A binder at this site has to cover exposed hydrophobic side chains while satisfying the charged groups and backbone edges that lie among them. The target was a PemK/MazF family toxin of a type II toxin-antitoxin system from Planctomycetia, and the binder was an 88-residue miniprotein. All structures and binding outcomes here were computed, and none came from an assay.

Target sequence: MKLQRGDVVFLRFPFSDGTGSKVRPAVVVQSDRDNQRLESTIVVSITGNTRLVGKEPGHILVDVNTPEGKAAGLRFTSAVNTHGLFTLHTKLIEEHVGQLSPRLMAAVDATSKSGFVSEKTGK

Starting binder: QPLADLPPEERARQEAENERIANRIVEQLRDIPGLGPADLEELKRKALEALAKGDKEGAEQVAVTILKREGQNPIYIRLIRKEVKRLV

Here is the predicted structure of the unmutated complex.
């Protein structure tokens, strides 16, 4: 599967105790250059729990009643949780379902900046 | 295998395993939009009932039925079903 930054995917999240996994949506946040050369990618989780949007930094609404939300491929309004960041092997990505808009990706980047130290324009 | 067909000591072991499986099935659906605590309680109860009869396919179908009832993405339902199959 060819991955691009901003892709909305369904993936398997392994349980920490190794006893299985659960399937959840997530956003690919790793650069396109790194996605092309590495067998791992970096994602942030998507949750159906939108309670914290507007209350906690790092929770970004994906409103499925908007063109942006429809393009994300989700059926229910959800939140990107930028504190739920994972490095995962790309084999755990099961399906590509949509894409976050440049505006939503900018919001993800802005709320994630304290946890990221790398510049995307550099090699 | 039905719990009723097992020796008493093996029955207790299988009951504990069924509880573990049902809890993992519940975790597949936790925090999915449109599902509330009552849906998760229904899921766990019906999954345990099916597992007690040795009905692994029935336990899987409870999750699928709830997800379809709530209008979840068919792709998402298929992927969750695949994970539940691995659990049972």
């Amino acid at each position: 599967m060819k991955l691009q930054r901003g892709d909305v995917v369904f993936l398997r999240f392994p349980f920490s105790d190794g006893t299985g996994s659960k399937v959840r949506p997530a956003v690919v946040v790793q650069s396109d250059r790194d996605n092309q050369r590495l067998e791992s990618t970096i994602v942030v989780s998507i949750t159906g729990n939108t309670r914290l949007v507007g209350k906690e930094p790092g929770h970004i609404l994906v409103d499925v009643n908007t063109p942006e939300g429809k393009a994300a491929g989700l059926r229910f309004t959800s939140a990107v949780n930028t504190h739920g960041l994972f490095t995962l092997h790309t084999k755990l990505i099961e399906e590509h379902v949509g894409q976050l808009s440049p505006r939503l990706m900018a919001a993800v980047d802005a709320t994630s900046k304290s946890g990221f130290v790398s510049e995307k324009t550099g090699k | 295998q039905p719990l009723a067909d097992l020796p008493p000591e093996e029955r207790a072991r299988q009951e504990a395993e069924n509880e573990r499986i049902a809890n993992r099935i519940v975790e597949q659906l936790r925090d999915i939009p449109g599902l509330g605590p009552a849906d998760l309680e229904e899921l766990k109860r019906k999954a345990l009932e099916a597992l007690a009869k040795g009905d692994k396919e029935g336990a899987e179908q409870v999750a699928v039925t709830i997800l379809k009832r709530e209008g979840q993405n068919p792709i998402y339902i298929r992927l969750i079903r695949k994970e539940v199959k691995r659990l049972v």

## Round 1: Glu83

The first mutation was leucine in place of the binder's Glu83, which lay in helix 4 against target Arg12 and Val23 and hydrogen-bonded to target Ser21. With leucine there, predicted affinity fell sharply. No reliable complex emerged, perhaps because this partly polar spot needed a polar partner.

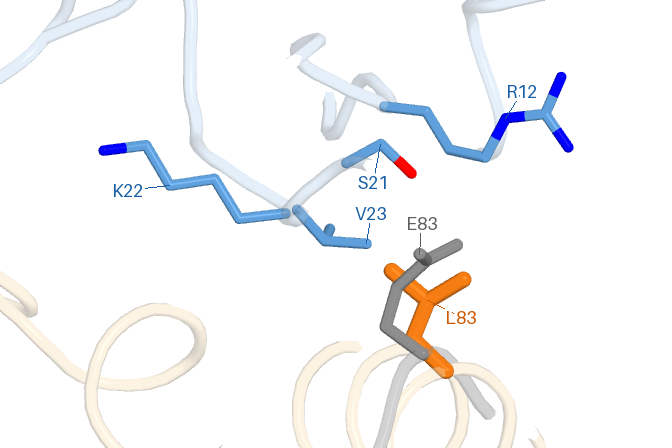
Leucine in place of Glu83 near target Arg12, Ser21 and Val23, with the old side chain gray, the new orange and target residues blue. In every panel, a dashed line is a polar contact in that particular model; the description keeps to bonds found in a majority of the models.

## Round 2: Arg24

Next came tyrosine in place of the binder's Arg24, a helix 1 residue that met the target by packing on Phe15, pairing with Asp17 and hydrogen-bonding to Thr19. Afterward, the binder showed rough parity in predicted affinity with the running best. Tyrosine kept the Phe15 contact and bonded to the target's Ser21 backbone, plausibly offsetting the lost polar contacts. Arginine stayed.

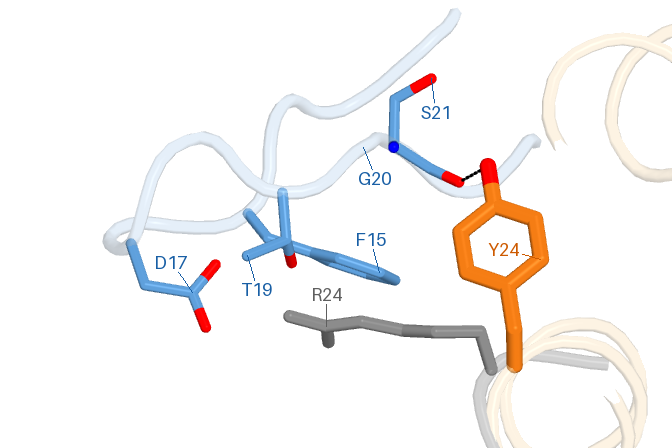
Tyrosine in place of Arg24, with target Phe15, Asp17, Thr19 and Ser21.

## Round 3: Leu79

Isoleucine was tried in place of Leu79, which reached from helix 4 to target Phe10, Val23, Glu94 and Glu95. Predicted affinity stood below that of the running best. Isoleucine lost Glu95, suggesting that branching nearer the backbone fitted this surface less well.

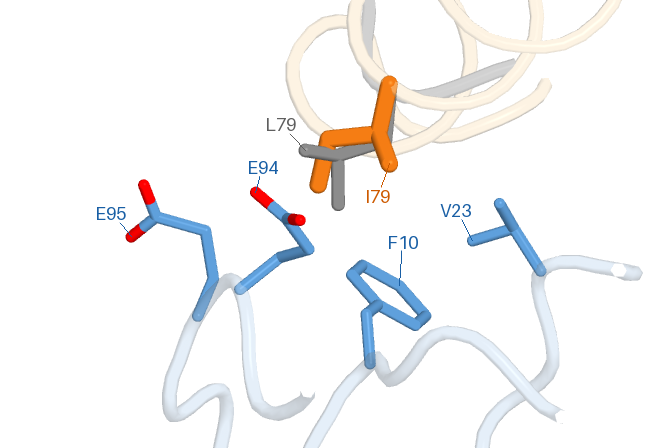
Isoleucine in place of Leu79, with target Phe10, Val23, Glu94 and Glu95.

## Round 4: Gln28 and Gln72

This round combined asparagine in place of Gln28 with tyrosine in place of Gln72. Gln28, in helix 1, contacted target Ser21, Lys22 and Arg24, while Gln72, in a loop, rested on target Phe76. Against the running best, the variant was predicted to bind more weakly. Both new residues kept the old partners, leaving the loss unexplained.

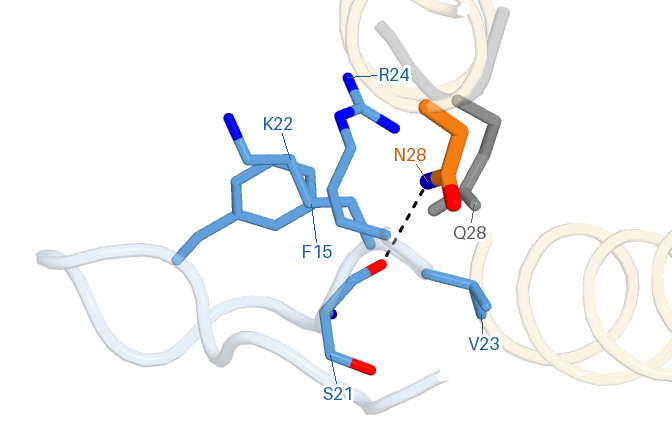
Asparagine in place of Gln28, with target Ser21, Lys22 and Arg24.

## Round 5: Gln28 and Leu79

Glutamate in place of Gln28 came with methionine in place of Leu79, altering both the hydrogen-bond donor to the target's Ser21 backbone and the packing on target Phe10 and Val23. The result was a steep decline in predicted binding. The complex could not be modelled convincingly, and either mutation might have been responsible.

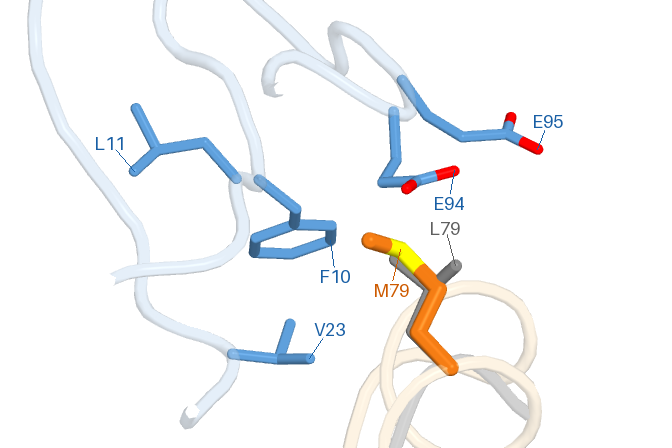
Methionine in place of Leu79, with target Phe10, Val23, Glu94 and Glu95.

## Round 6: Pro33

Aspartate went in place of Pro33, a loop residue lying against target Gly48 and Phe76. With this mutation, computed affinity dropped heavily. No dependable binding mode remained; probably the loop needed proline's rigidity, or the aromatic patch disfavored a charge.

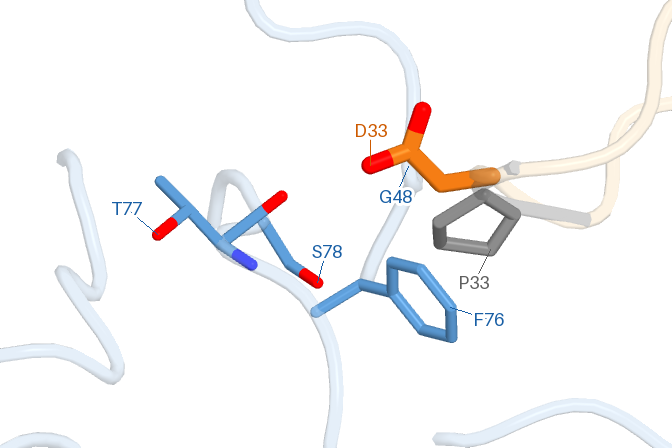
Aspartate in place of Pro33, with target Gly48 and Phe76.

## Round 7: Gln72

Tyrosine in place of Gln72, the neighbor of target Phe76, was now tested alone. The binder showed a loss in predicted affinity relative to the running best. Tyrosine still touched Phe76, and the binder's Glu83 left target Arg12, though neither observation clearly explained the result. This mutation could account for the loss in round 4, so the effect of Asn28 remained uncertain.

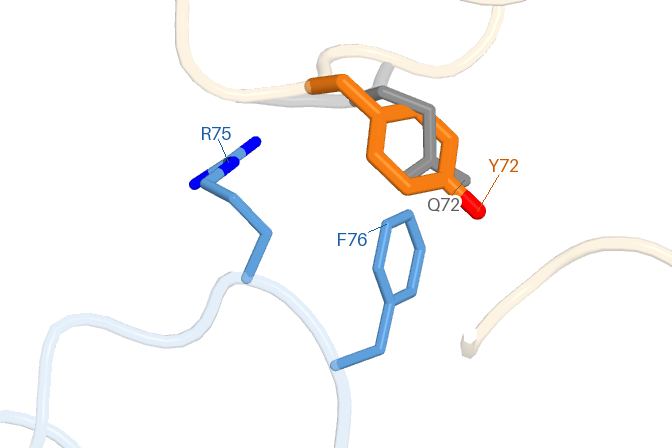
Tyrosine in place of Gln72, with target Arg75 and Phe76.

## Round 8: Asn73

The mutation was aspartate in place of Asn73, which sat just before helix 4 and touched target Phe10. Predicted affinity stood above that of the running best. Aspartate traded that contact for a salt bridge with target Arg75, the likely source of the gain, and was carried forward.

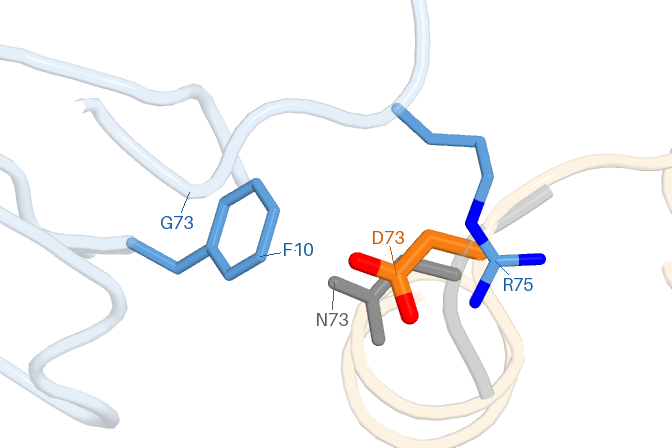
Aspartate in place of Asn73, with target Phe10 and Arg75.

## Round 9: Glu83

Tryptophan was put in place of Glu83, then hydrogen-bonded to target Ser21 and packed against target Val23. This variant was predicted to bind far more weakly than the running best. The ring lay on target Arg12 and Val23 but lost Ser21, and a new salt bridge between binder Lys82 and target Glu94 did not compensate. Together with leucine, this suggested that hydrophobic side chains were unwelcome here.

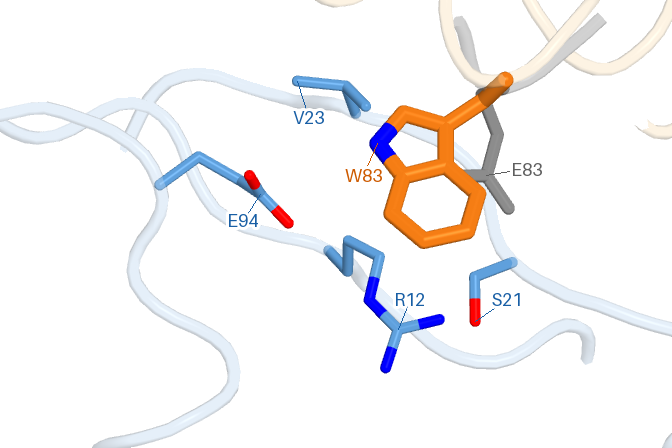
Tryptophan in place of Glu83, with target Arg12, Ser21, Val23 and Glu94.

## Round 10: Glu70 and Ile75

Arginine in place of Glu70 was paired with threonine in place of Ile75. Glu70, in helix 3, only grazed target Phe76, whereas Ile75, in helix 4, packed against target Phe10 and Glu95. Together they brought an improvement in predicted binding, and both were kept. Arg70 remained peripheral and Thr75 retained only Glu95, while binder Ile32 and Pro33 gained contacts with target Arg24 and Pro25, respectively. The binder may have seated better, but neither mutation could be credited alone.

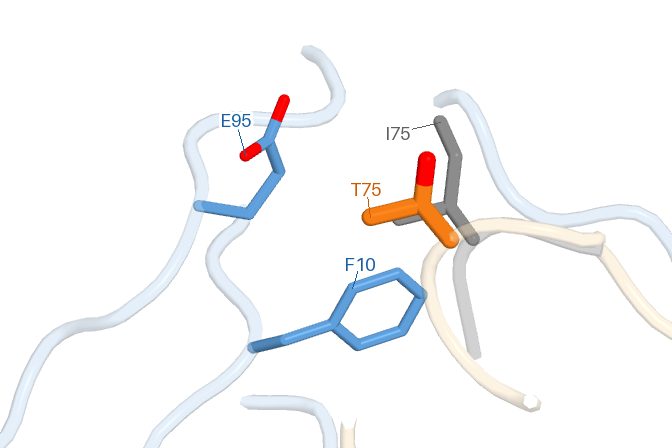
Threonine in place of Ile75, with target Phe10 and Glu95.

## Round 11: Ile32

Arginine was tried in place of Ile32, a loop residue leaning on target Arg24. With it in the binder, predicted affinity fell. The new side chain only brushed target Phe10, Pro25 and Phe76, and the binder's own Arg24 lost target Phe15, Asp17 and Thr19. Changing the loop had apparently displaced helix 1.

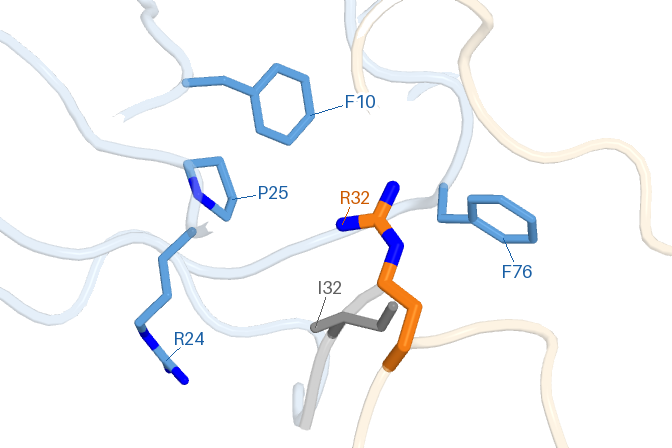
Arginine in place of Ile32, with target Phe10, Arg24, Pro25 and Phe76.

## Round 12: Gln28

Methionine went in place of Gln28, which then hydrogen-bonded to the target backbone at Ser21 and Val23 and contacted target Lys22 and Arg24. The binder showed a gain in predicted affinity and became the running best. Methionine gave up those two bonds, kept Lys22 and Arg24, and reached target Phe15. Covering that ring was probably worth more than the polar contacts, even with binder Glu83 losing its hydrogen bond to target Ser21.

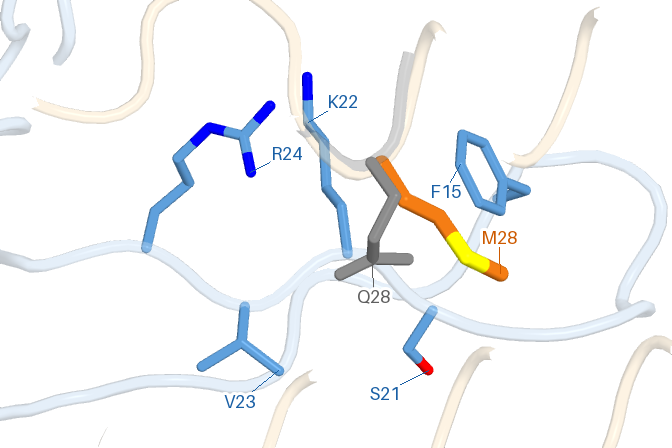
Methionine in place of Gln28, with target Phe15, Lys22 and Arg24.

## Round 13: Ile32

Asparagine came in place of Ile32, now only lightly touching target Val23, Arg24 and Gly48. Computed affinity stood below that of the running best. Asparagine found no stable partner, and backbone-mediated bonds shifted from target Arg24 and Gly48 toward Lys22. Since both polar replacements disturbed neighboring contacts, isoleucine probably helped position the loop.

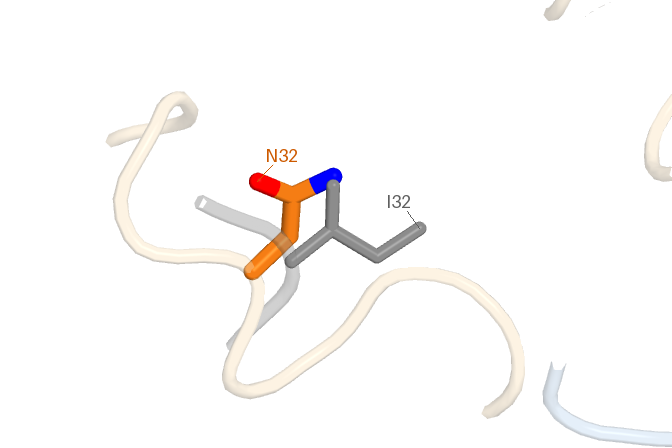
Asparagine in place of Ile32, with the old binder laid onto the new pose.

## Round 14: Arg86

Leucine was put in place of Arg86, whose positive charge lay near target Arg12 at the end of helix 4. The variant and the running best were predicted to bind about equally. Leucine made no lasting contact, so the apparent repulsion was probably minor. Arginine was retained.

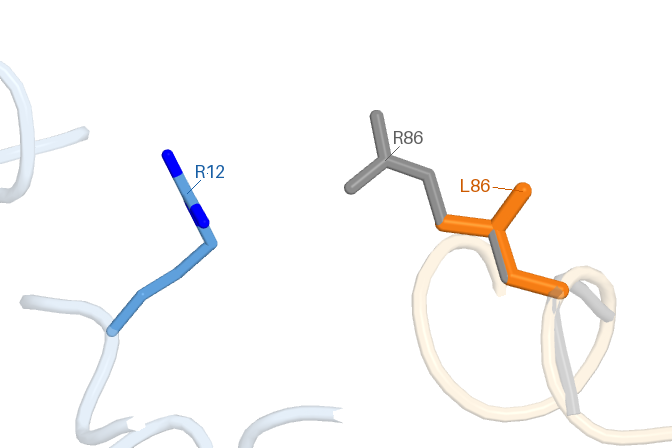
Leucine in place of Arg86, with target Arg12.

## Round 15: Tyr76

Arginine went in place of Tyr76, which extended from helix 4 over target Phe10, Val23 and Pro25 and hydrogen-bonded to the Val23 backbone. What followed was a decline in predicted binding. Arginine kept Phe10 and the hydrogen bond, but lost the other packing and brought its charge near target Arg24. Both effects likely contributed.

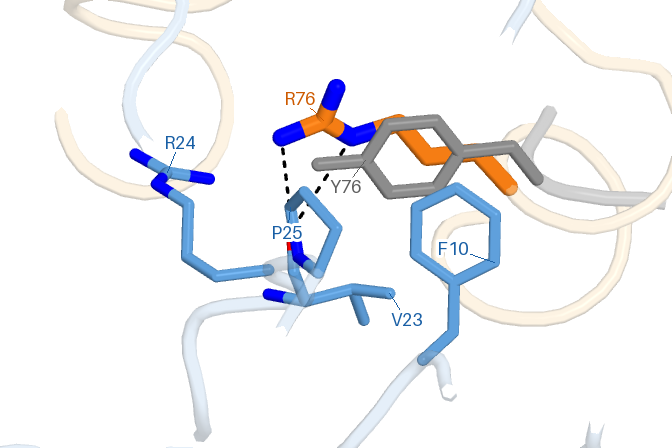
Arginine in place of Tyr76, with target Phe10, Val23, Arg24 and Pro25.

## Round 16: Glu27

Tyrosine was tried in place of Glu27, a helix 1 residue touching target Phe15 and sharing a backbone-mediated hydrogen bond with target Arg24. With this mutation, predicted affinity fell steeply. Both contacts survived, although binder Tyr76 lost target Pro25 and binder Arg24 lost the target's Thr19 backbone. Removing an acid near target Lys22 may have mattered, but the contacts hardly explained so large a drop.

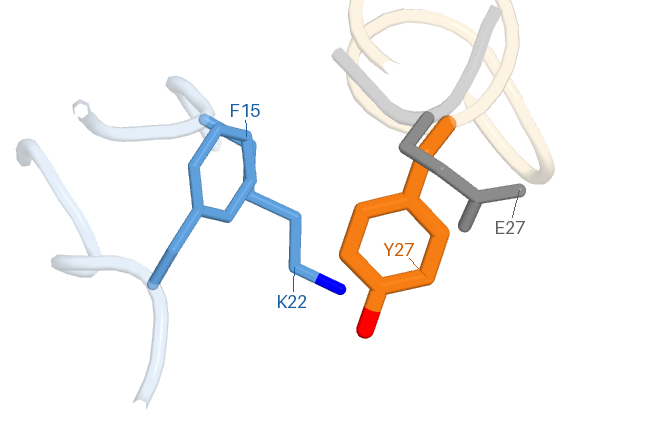
Tyrosine in place of Glu27, with target Phe15 and Lys22.

## Round 17: Ile80

Methionine came in place of Ile80, which only skimmed target Val23 from helix 4. The binder showed a large loss in predicted affinity. Methionine packed against Val23, while binder Tyr76 lost target Pro25. The longer chain may have disturbed the packing around it, though the visible change was small.

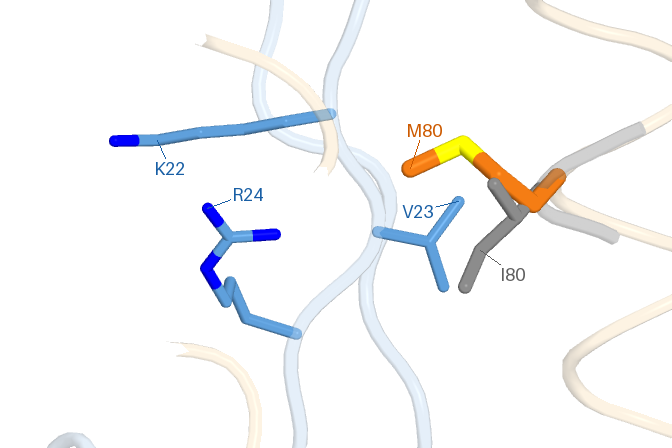
Methionine in place of Ile80, with target Lys22, Val23 and Arg24.

## Round 18: Arg20 and Asp31

Glutamate in place of Arg20 was combined with isoleucine in place of Asp31. Arg20, in helix 1, scarcely reached target Thr19, while the loop backbone at Asp31 hydrogen-bonded to that of target Gly48. Predicted affinity stood far below that of the running best, and no credible complex was obtained. Isoleucine may have distorted the loop, but the two effects could not be separated.

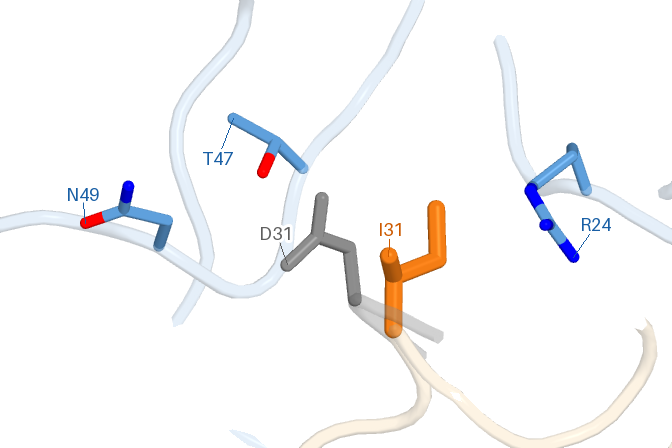
Isoleucine in place of Asp31, with target Arg24, Thr47 and Asn49.

## What this target wants

The best design came from round 12 and carried Met28, Arg70, Asp73 and Thr75. It had a confidently modelled interface and was predicted to bind far better than the starting binder.

Final binder: QPLADLPPEERARQEAENERIANRIVEMLRDIPGLGPADLEELKRKALEALAKGDKEGAEQVAVTILKRRGQDPTYIRLIRKEVKRLV

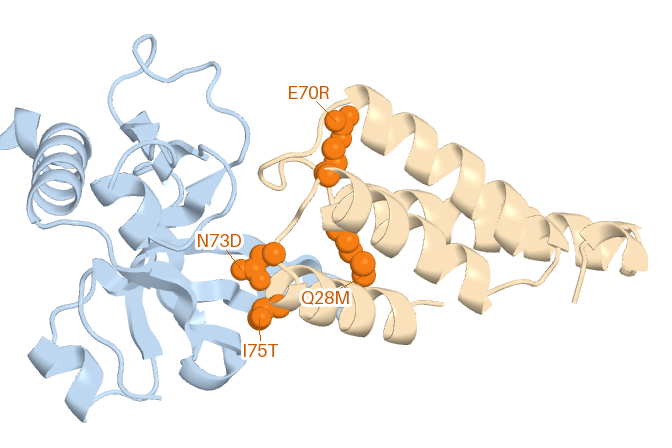
The final complex, with the target pale blue, the binder pale orange and the mutated side chains as orange spheres.

The predictions favored two helices and their neighboring loops gripping the target around Phe10, Phe15 and the stretch from Ser21 to Pro25. In helix 1, they favored methionine at 28 against target Phe15, glutamate at 27, and arginine or tyrosine at 24. In helix 4, they favored Tyr76 and Leu79 over target Phe10 and Val23, with isoleucine at 80 and glutamate at 83. Binder Arg78 paired with target Glu95, although that position was never varied.

In the loops, the predictions favored Ile32, Pro33 and an acid at 73, though its salt bridge to target Arg75 was not a steady feature of the final model. Arg70 and Thr75 were supported only as a pair.

They disfavored hydrophobic residues at 83, polar ones at 32, aspartate at 33, arginine at 76, and tyrosine at 27 or 72. Even isoleucine at 79 and methionine at 80 lowered predicted affinity, so in helix 4 shape appeared to matter as much as hydrophobicity.